# Designing a nanobody against a TusA family sulfurtransferase

The target is a sulfurtransferase TusA family protein from Emcibacteraceae: MSEEKRKIRELDVSGHKCPIPVLRLRKMLEISAPSSYIRVRATDEMTLLDIPHFCHQAGHALEQQTEESGFYIYLVRKSAKQNKSG

The starting nanobody, numbered sequentially along its chain: QVQLQESGGGLVQAGGSLRLSCAASGSTSGIYITGWYRQAPGKQRELLASILRSGSTYYADSVKDRFTISRDNAKNTVYLQINSLKPEDTAVYYCNSIASLSSYSLGSYWGQGTQVTVSS

Here is the predicted structure of the unmutated complex.
Amino acid sequence: MSEEKRKIRELDVSGHKCPIPVLRLRKMLEISAPSSYIRVRATDEMTLLDIPHFCHQAGHALEQQTEESGFYIYLVRKSAKQNKSG
Amino acid sequence: QVQLQESGGGLVQAGGSLRLSCAASGSTSGIYITGWYRQAPGKQRELLASILRSGSTYYADSVKDRFTISRDNAKNTVYLQINSLKPEDTAVYYCNSIASLSSYSLGSYWGQGTQVTVSS
């Protein structure tokens, strides 16, 4: 068993429009462990601005932002410092 | 790959208007979306408006009655018309574009900003 394996949680917000994708990402991050990963799949082009903006404001890392065939994929890593939300 | 240059800021009296410009150069055909932001001293940056490649637009509730985003594809320029200006609109205004960087990767490109100062 390796403690260094990273669990990547999947968040599929395809078909949802602003502000739903960011709100769901925020909610999932609130219950996520520090330094854990969420892969977000979206179709709303507003997420191209909304998700990076949210990550910057909240202190989370946006490690990848990709596009393929109208799907936008974001790899978000929760800040190591946010072990105590709230 | 993409360079953005804002212009059109300045000092304006309350109730006045300005048209801000975001001129893009480089690989502009790869731009998916361009947004306008502002940041006042001591405040977090806020997203004001955006325009998609399709021409669809988005506005923050705080500005949707007074601000209009538009695009001139021939000039590779996105505009923000800001009307009925108030002292609280005083800020540095930035444009940001998300565009193709490599095969599947997207990049984020910012201009250096243009100052808008609204006097009473």
């Amino acid at each position: 068993m390796s403690e260094e394996k990273r669990k990547i949680r999947e968040l599929d917000v395809s078909g949802h429009k602003c502000p739903i994708p960011v709100l769901r990402l925020r909610k999932m991050l609130e219950i996520s462990a520090p330094s854990s990963y969420i892969r977000v799949r979206a179709t709303d082009e507003m997420t191209l601005l909304d998700i990076p903006h949210f990550c910057h404001q909240a202190g989370h890392a946006l490690e990848q932002q990709t596009e393929e065939s109208g799907f936008y994929i974001y790899l978000v890593r929760k800040s190591a410092k946010q072990n105590k939300s709230g | 790959q993409v360079q953005l240059q804002e212009s059109g800021g300045g000092l304006v009296q309350a109730g006045g208007s300005l048209r801000l410009s975001c001129a893009a150069s480089g690989s502009t055909s790869g731009i998916y979306i361009t947004g306008w932001y502002r940041q006042a001293p001591g405040k977090q940056r806020e997203l004001l408006a955006s325009i998609l490649r399709s021409g669809s637009t988005y506005y923050a509730d705080s500005v949707k009655d007074r601000f209009t985003i538009s695009r001139d594809n021939a000039k590779n320029t996105v505009y923000l018309q800001i009307n009925s200006l108030k002292p609280e609109d005083t800020a540095v205004y930035y444009c940001n574009s998300i565009a193709s960087l490599s095969s599947y990767s997207l990049g984020s490109y910012w201009g250096q900003g243009t100052q808008v100062t609204v006097s009473s």

All structures and binding effects here are computed, not measured, and may be mistaken.

## CDR2 and CDR3

The binder's Tyr58, in CDR2, rests against target Met46. Is Tyr58Asp likely to hurt the interaction?

No, it is predicted to help, and this variant becomes the reference, the best design so far. Asp58 still meets Met46, and the binder's framework Arg45 gains contact with target His56. The aromatic ring seems dispensable, though the contacts do not clearly explain the gain.

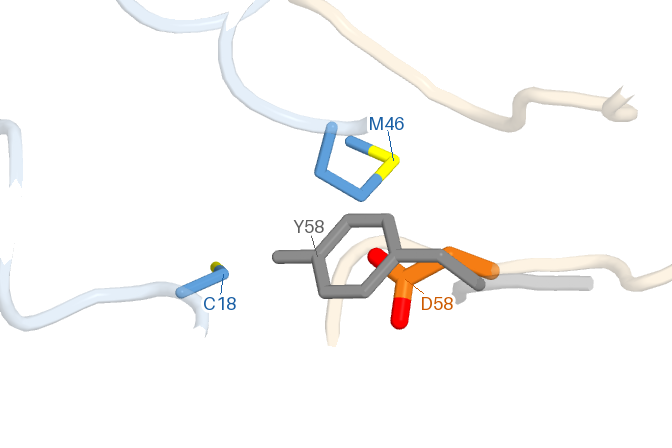
Tyr58Asp near target Cys18 and Met46, with the old side chain gray, the new one orange and target residues blue. Throughout, dashed lines are the polar contacts of just the one model drawn; the discussion ignores those that don't recur across predictions.

The binder's Ser56 has no steady contact. In CDR3, Tyr104 touches target Glu68 and Leu106 lies along target Gln65, Thr66 and Glu67; their backbones hydrogen-bond to those of Glu67 and Gln65, respectively. Is Ser56Gly + Tyr104Gly + Leu106Phe bad news for binding?

No, good news: predicted binding rises, and this is the new reference. Both backbone bonds survive, Gly56 grazes target Met46, and Phe106 also reaches target Leu48 and Tyr72. Binder Arg53 gains a salt bridge to target Glu45, and binder Arg45 a hydrogen bond to target His56. The phenyl ring plausibly covers more nonpolar surface, but the mutations share the credit.

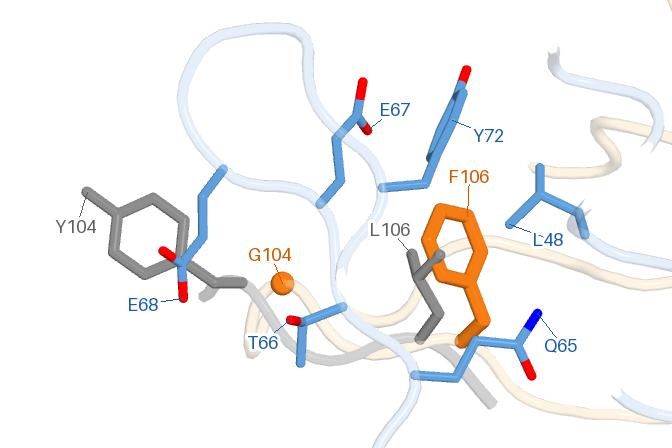
Leu106Phe and Tyr104Gly beside target Leu48, Gln65, Thr66, Glu67, Glu68 and Tyr72.

## The helical face

The binder's Ile33, in CDR1, sits against Met46 and Leu49 on the target's helical face. Does Ile33Trp raise binding?

It doesn't; it lowers predicted binding sharply, leaving no reliable pose. Tryptophan is hydrophobic too, so the likely problem is shape: its broad ring may not fit where compact isoleucine does.

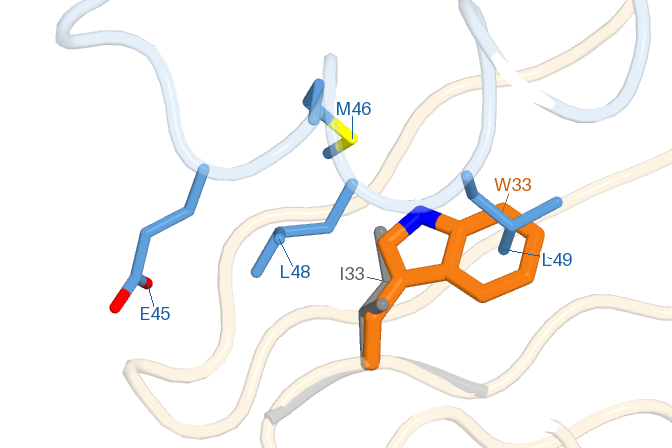
Ile33Trp laid onto the reference pose, with target Glu45, Met46, Leu48 and Leu49.

The binder's Tyr32 contacts target Leu48, Glu67 and Tyr72, hydrogen-bonding to Glu67. Its Thr34 grazes target Leu49, and its Leu52 covers target Glu45 and Met46. Would Tyr32Asp + Thr34Tyr + Leu52Pro harm the interaction?

Yes, it likely does great harm, and no dependable pose emerges. Aspartate would bring negative charge near the target's glutamates, tyrosine could crowd the interface, and proline could distort CDR2. Any of these might be responsible.

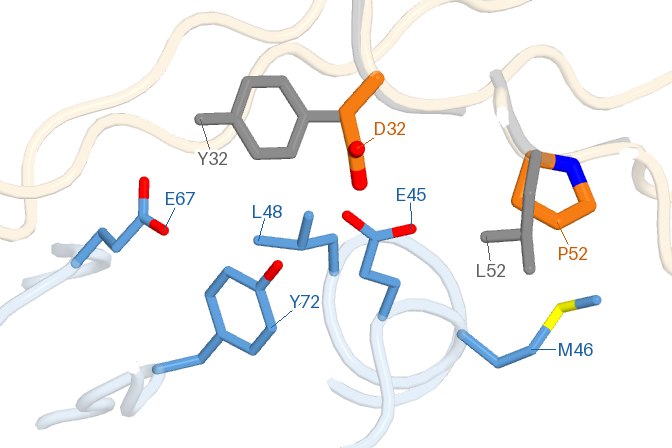
Tyr32Asp and Leu52Pro laid onto the reference pose, with target Glu45, Met46, Leu48, Glu67 and Tyr72.

The binder's Arg53 pairs with target Glu45, and its CDR3 residue Ile98 leans on target Leu48. Is Arg53Tyr + Ile98Asn bad for binding?

Yes, predicted binding suffers badly. The pose shifts: Tyr53 grazes target Gln64, Asn98 hydrogen-bonds to target Arg6 and touches Ile8, and binder Tyr32 leaves Leu48 and Glu67. Losing a charge pair and a hydrophobic contact together may unseat the nanobody.

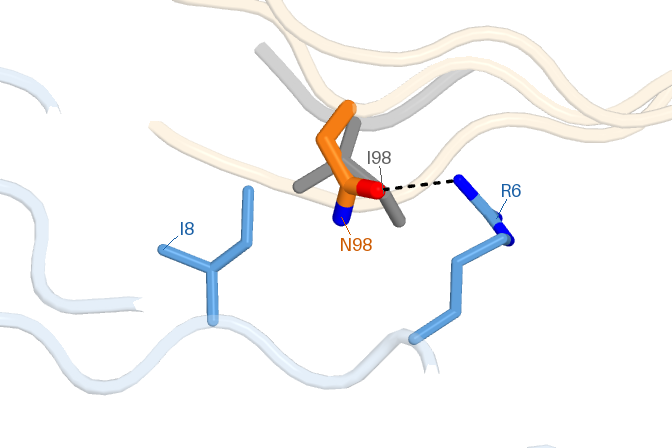
Ile98Asn near target Arg6 and Ile8, with the old binder laid onto the new pose.

The binder's Leu52 contacts target Glu45 and Met46, Thr57 brushes Met46, and Ile98 meets target Leu48. Does Leu52Met + Thr57Met + Ile98His strengthen binding?

It doesn't; predicted binding falls steeply, and the binder's placement becomes uncertain. Polar histidine may suit Leu48 poorly, though the methionines could also be at fault.

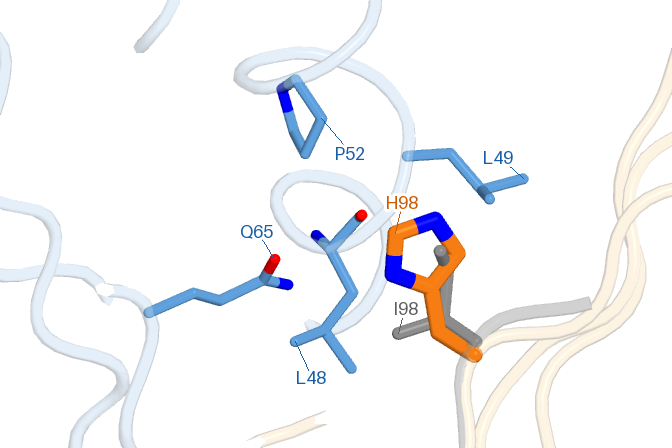
Ile98His with target Leu48, Leu49, Pro52 and Gln65.

## The strand edge and nearby contacts

The binder's Gly104 bonds backbone to backbone with target Glu67, while Ser105 lightly touches target Gln65 and Thr66. Is Gly104Ile + Ser105Thr likely to weaken the interaction?

Yes, the prediction is much weaker. Both positions keep their contacts, but binder Phe106 loses its backbone bond to Gln65, and binder Tyr32 no longer packs against Glu67 or target Tyr72. Binder Asp58 also nears the like-charged target Asp50. Adjacent β-branched residues may disturb how CDR3 lies along the strand.

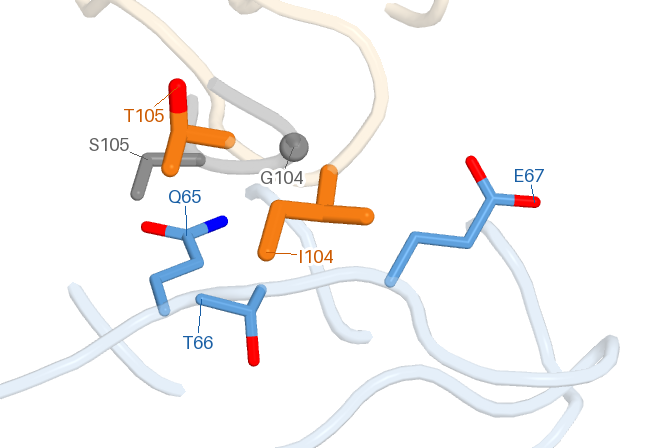
Gly104Ile and Ser105Thr along target Gln65, Thr66 and Glu67.

The binder's Ile33 touches target Met46 and Leu49, and Phe106 spans target Leu48, Tyr72 and the Gln65–Glu67 strand. Does Ile33Leu + Phe106Leu spell trouble?

Yes, modelled binding suffers heavily. Leu33 trades Met46 for Leu48, and Leu106 holds the strand but misses Leu48 and Tyr72. Binder Ser54 gains a hydrogen bond to target Glu45, yet framework Tyr37, Gln44 and Arg45 lose contacts with target His53 and Gln57. Even conservative swaps can apparently tilt the whole binder.

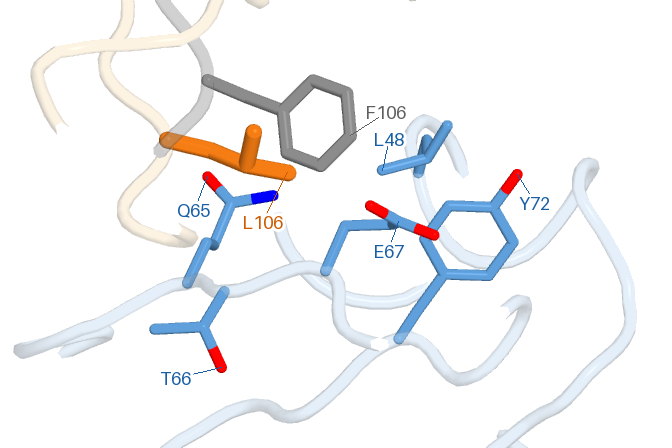
Phe106Leu with target Leu48, Gln65, Thr66, Glu67 and Tyr72.

The binder's Tyr32 sits among target Leu48, Glu67 and Tyr72, Arg53 pairs with target Glu45, and Asp58 touches target Met46. Does Tyr32Trp + Arg53Met + Asp58Lys raise binding?

It doesn't; predicted binding drops greatly, with no trustworthy pose. Added bulk at 32, the lost charge at 53 and the reversed charge at 58 are all possible causes.

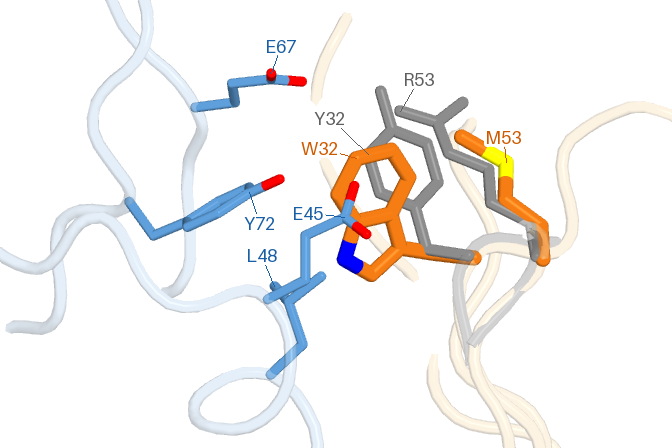
Tyr32Trp and Arg53Met laid onto the reference pose, with target Glu45, Leu48, Glu67 and Tyr72.

The binder's Ser54 has no lasting contact, Gly104 bonds to the backbone of target Glu67, and Phe106 covers the strand plus target Leu48 and Tyr72. Could Ser54Gly + Gly104Tyr + Phe106Gly damage the interaction?

Yes, the expected damage is severe, and no convincing pose remains. The starting design accommodated Tyr104, so suspicion falls mainly on stripping the side chain from 106, although that mutation is not isolated.

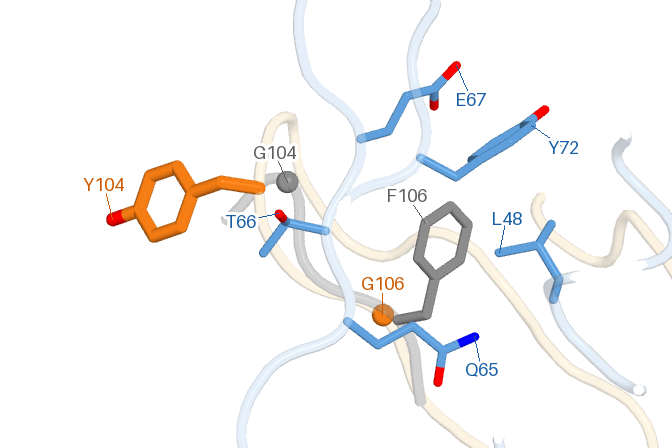
Phe106Gly and Gly104Tyr laid onto the reference pose, with target Leu48, Gln65, Thr66, Glu67 and Tyr72.

The binder's Ser105 only skims target Gln65 and Thr66. Is Ser105Gly bad news?

Yes, predicted binding suffers. Gly105 skims the same residues, but binder Gly104 loses its backbone bond to target Glu67, and binder Tyr32 stops packing there. Consecutive glycines probably leave this stretch too flexible to pair well with the strand.

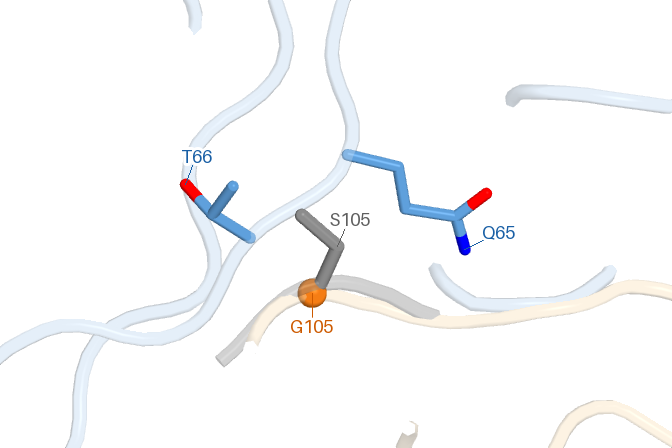
Ser105Gly beside target Gln65 and Thr66.

## Around target Leu48 and Leu49

The binder's Thr34 brushes target Leu49, and Ser50 brushes both Leu49 and target Met46. Does Thr34Val + Ser50Gly improve binding?

It doesn't; the prediction is far weaker. The light contacts persist, but binder Tyr32 loses its packing on target Glu67, and binder Arg45 its hydrogen bond to target His56. The local contacts do not explain so large a loss; these residues may support the nanobody's own structure.

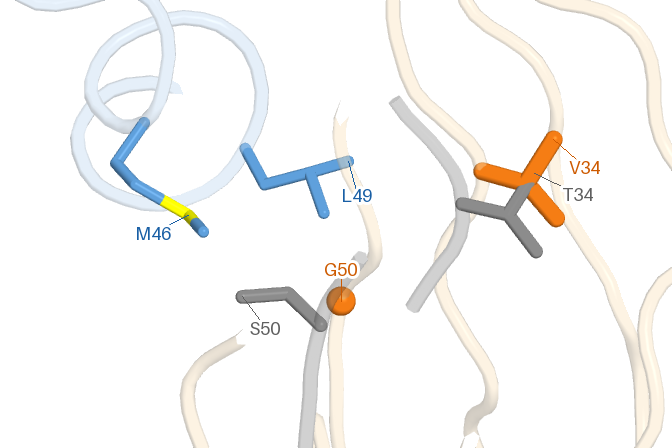
Ser50Gly and Thr34Val near target Met46 and Leu49.

The binder's Tyr32 engages target Leu48, Glu67 and Tyr72, and Ile98 also rests on Leu48. Is Tyr32Ser + Ile98Pro likely to hurt?

Yes, it is predicted to hurt. Pro98 contacts Leu48 and target Leu49, but Ser32 only grazes Leu48 and target Glu45, and binder Arg53 loses its salt bridge. Serine is probably too short to reach Glu67 and Tyr72, though proline may contribute to the loss.

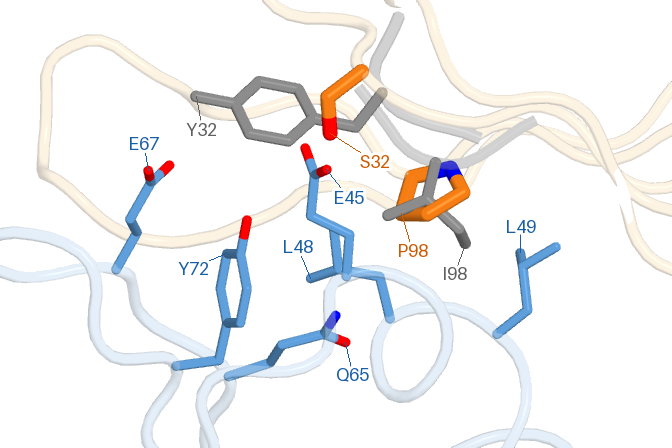
Tyr32Ser and Ile98Pro with target Glu45, Leu48, Leu49, Gln65, Glu67 and Tyr72.

The binder's Ile33 nestles against target Met46 and Leu49. Is Ile33Met bad for binding?

Yes, predicted binding suffers greatly, and no pose is credible. Together with the tryptophan and leucine variants, this suggests that the site needs isoleucine's β-branched shape as well as its hydrophobicity.

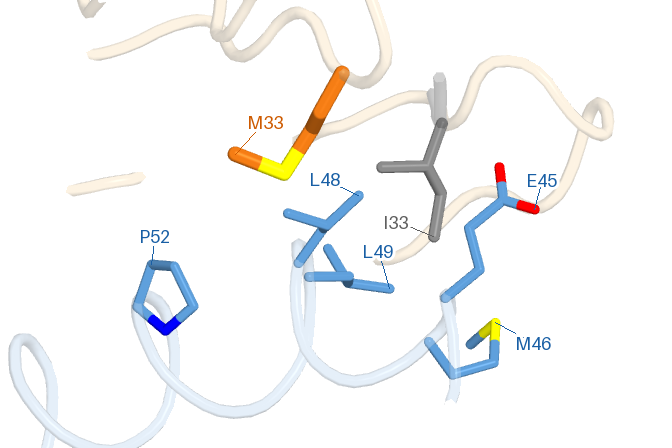
Ile33Met with target Glu45, Met46, Leu48, Leu49 and Pro52.

The binder's Phe106 lies against target Leu48, Tyr72 and the Gln65–Glu67 strand. Does Phe106Tyr raise binding?

It doesn't; predicted binding plunges, without a reliable pose. Only a hydroxyl is added, so the ring's tip probably sits where a polar group lacks either room or a partner.

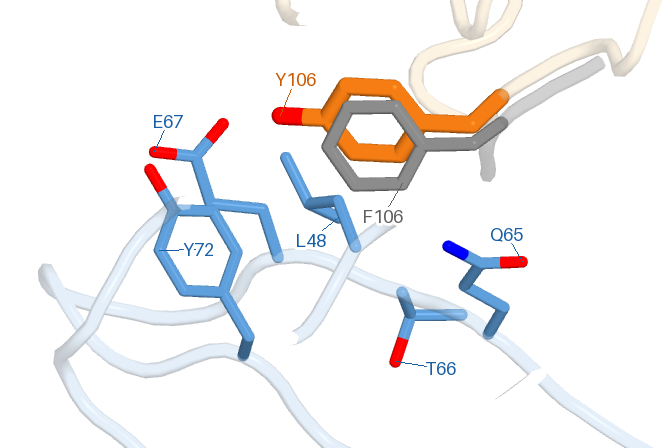
Phe106Tyr laid onto the reference pose, with target Leu48, Gln65, Thr66, Glu67 and Tyr72.

The binder's Tyr32 hydrogen-bonds to target Glu67 and touches Leu48 and Tyr72, while Asn96 grazes target Leu49. Would Tyr32Arg + Asn96Pro hurt the interaction?

No, it probably stays about the same, so the reference stands. Arg32 forms salt bridges with target Glu45 and Glu67, hydrogen-bonds to Tyr72 and still contacts Leu48. However, Pro96 has no steady contact, and the binder loses Arg53's salt bridge, Arg45's hydrogen bond to target His56 and Ile98's packing. Binder Asp58 also approaches target Asp50. Gains and losses may cancel.

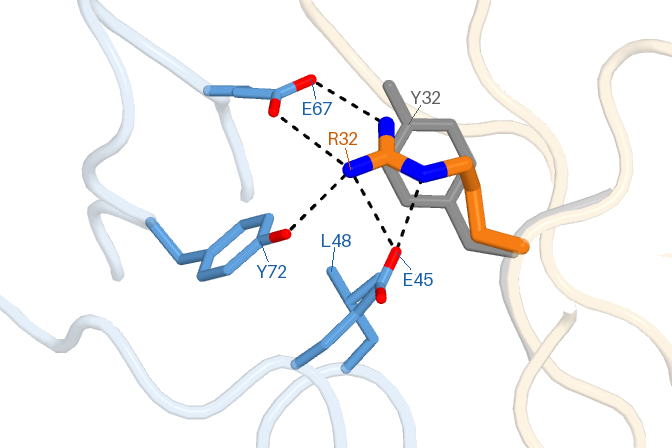
Tyr32Arg among target Glu45, Leu48, Glu67 and Tyr72.

The reference still has Tyr32 against target Leu48, Glu67 and Tyr72, and Ile98 against Leu48. Is Tyr32Arg + Ile98Val bad news?

No, predicted binding rises, making this the new reference. Arg32 again bridges target Glu45 and Glu67, contacts Leu48 and hydrogen-bonds to Tyr72, while binder Arg53 gives up Glu45. Val98 lightly touches target Leu48, Leu49 and Gln65. Arginine's charge suits the glutamates and its aliphatic stem suits leucine, but the two Arg32 variants fare differently, so the accompanying mutation seems to matter.

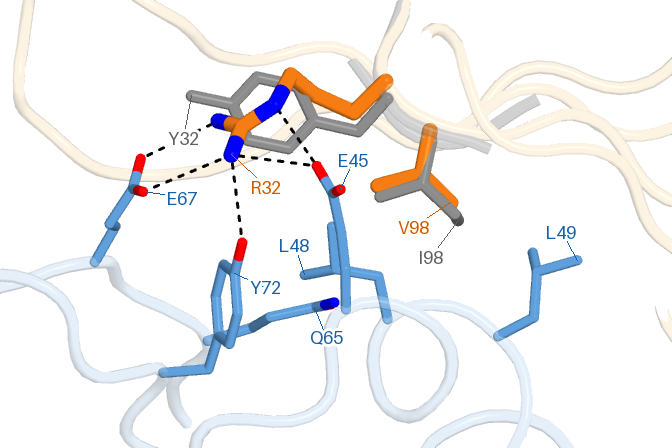
Tyr32Arg and Ile98Val with target Glu45, Leu48, Leu49, Gln65, Glu67 and Tyr72.

The binder's Gly104 pairs with the backbone of target Glu67, and Phe106 covers the strand along with target Leu48 and Tyr72. Does Gly104Leu + Phe106Asn strengthen binding?

It doesn't; it lowers predicted binding considerably. Leu104 keeps the backbone bond, and Asn106 hydrogen-bonds to target Gln65 and Glu67, but the ring's packing is gone and binder Asp58 nears target Asp50. Hydrogen bonds that water could equally supply probably cannot replace hydrophobic contact.

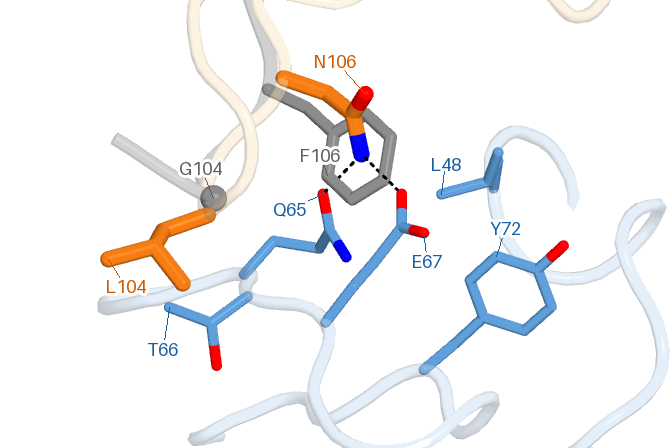
Phe106Asn and Gly104Leu with target Leu48, Gln65, Thr66, Glu67 and Tyr72.

## What this target wants

The best design carries Tyr32Arg + Ser56Gly + Tyr58Asp + Ile98Val + Tyr104Gly + Leu106Phe and is predicted to bind far better than the starting nanobody: QVQLQESGGGLVQAGGSLRLSCAASGSTSGIRITGWYRQAPGKQRELLASILRSGGTDYADSVKDRFTISRDNAKNTVYLQINSLKPEDTAVYYCNSVASLSSGSFGSYWGQGTQVTVSS

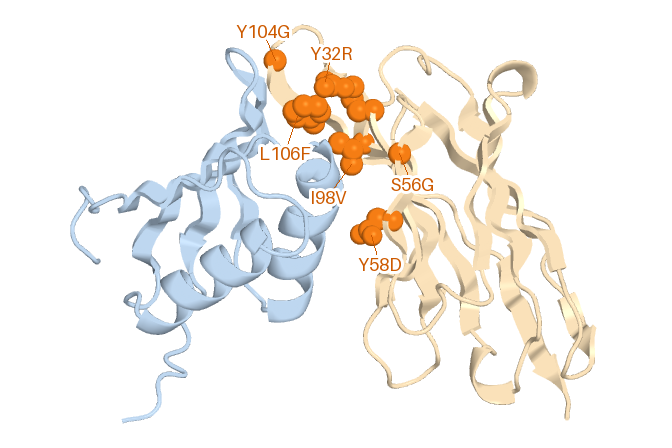
The final complex, with the target pale blue, the binder pale orange and side chains that differ from the start as orange spheres.

The predictions favor closely fitted hydrophobic side chains: isoleucine at binder position 33 against target Met46, Leu48 and Leu49, and phenylalanine at 106 against target Leu48, Tyr72 and the strand. At 32 they favor a long, positive side chain between target Glu45 and Glu67, with arginine succeeding alongside a small nonpolar Val98.

Around these, the favored design keeps binder Leu52 and Asp58 on target Met46, and Gly104 paired with the target's backbone, followed by Ser105. Its framework Tyr37 and Leu47 meet target His53, while Gln44 and Arg45 hold target Gln57, with Arg45 also bonding to His56.

The predictions argue against reshaping Ile33, adding a hydroxyl at 106 and placing glycine at 105. More tentatively, since these mutations come in combinations, they disfavor smaller residues at 106, short ones at 32, polar ones at 98, changes to Thr34 and Ser50, and poses that bring binder Asp58 close to target Asp50.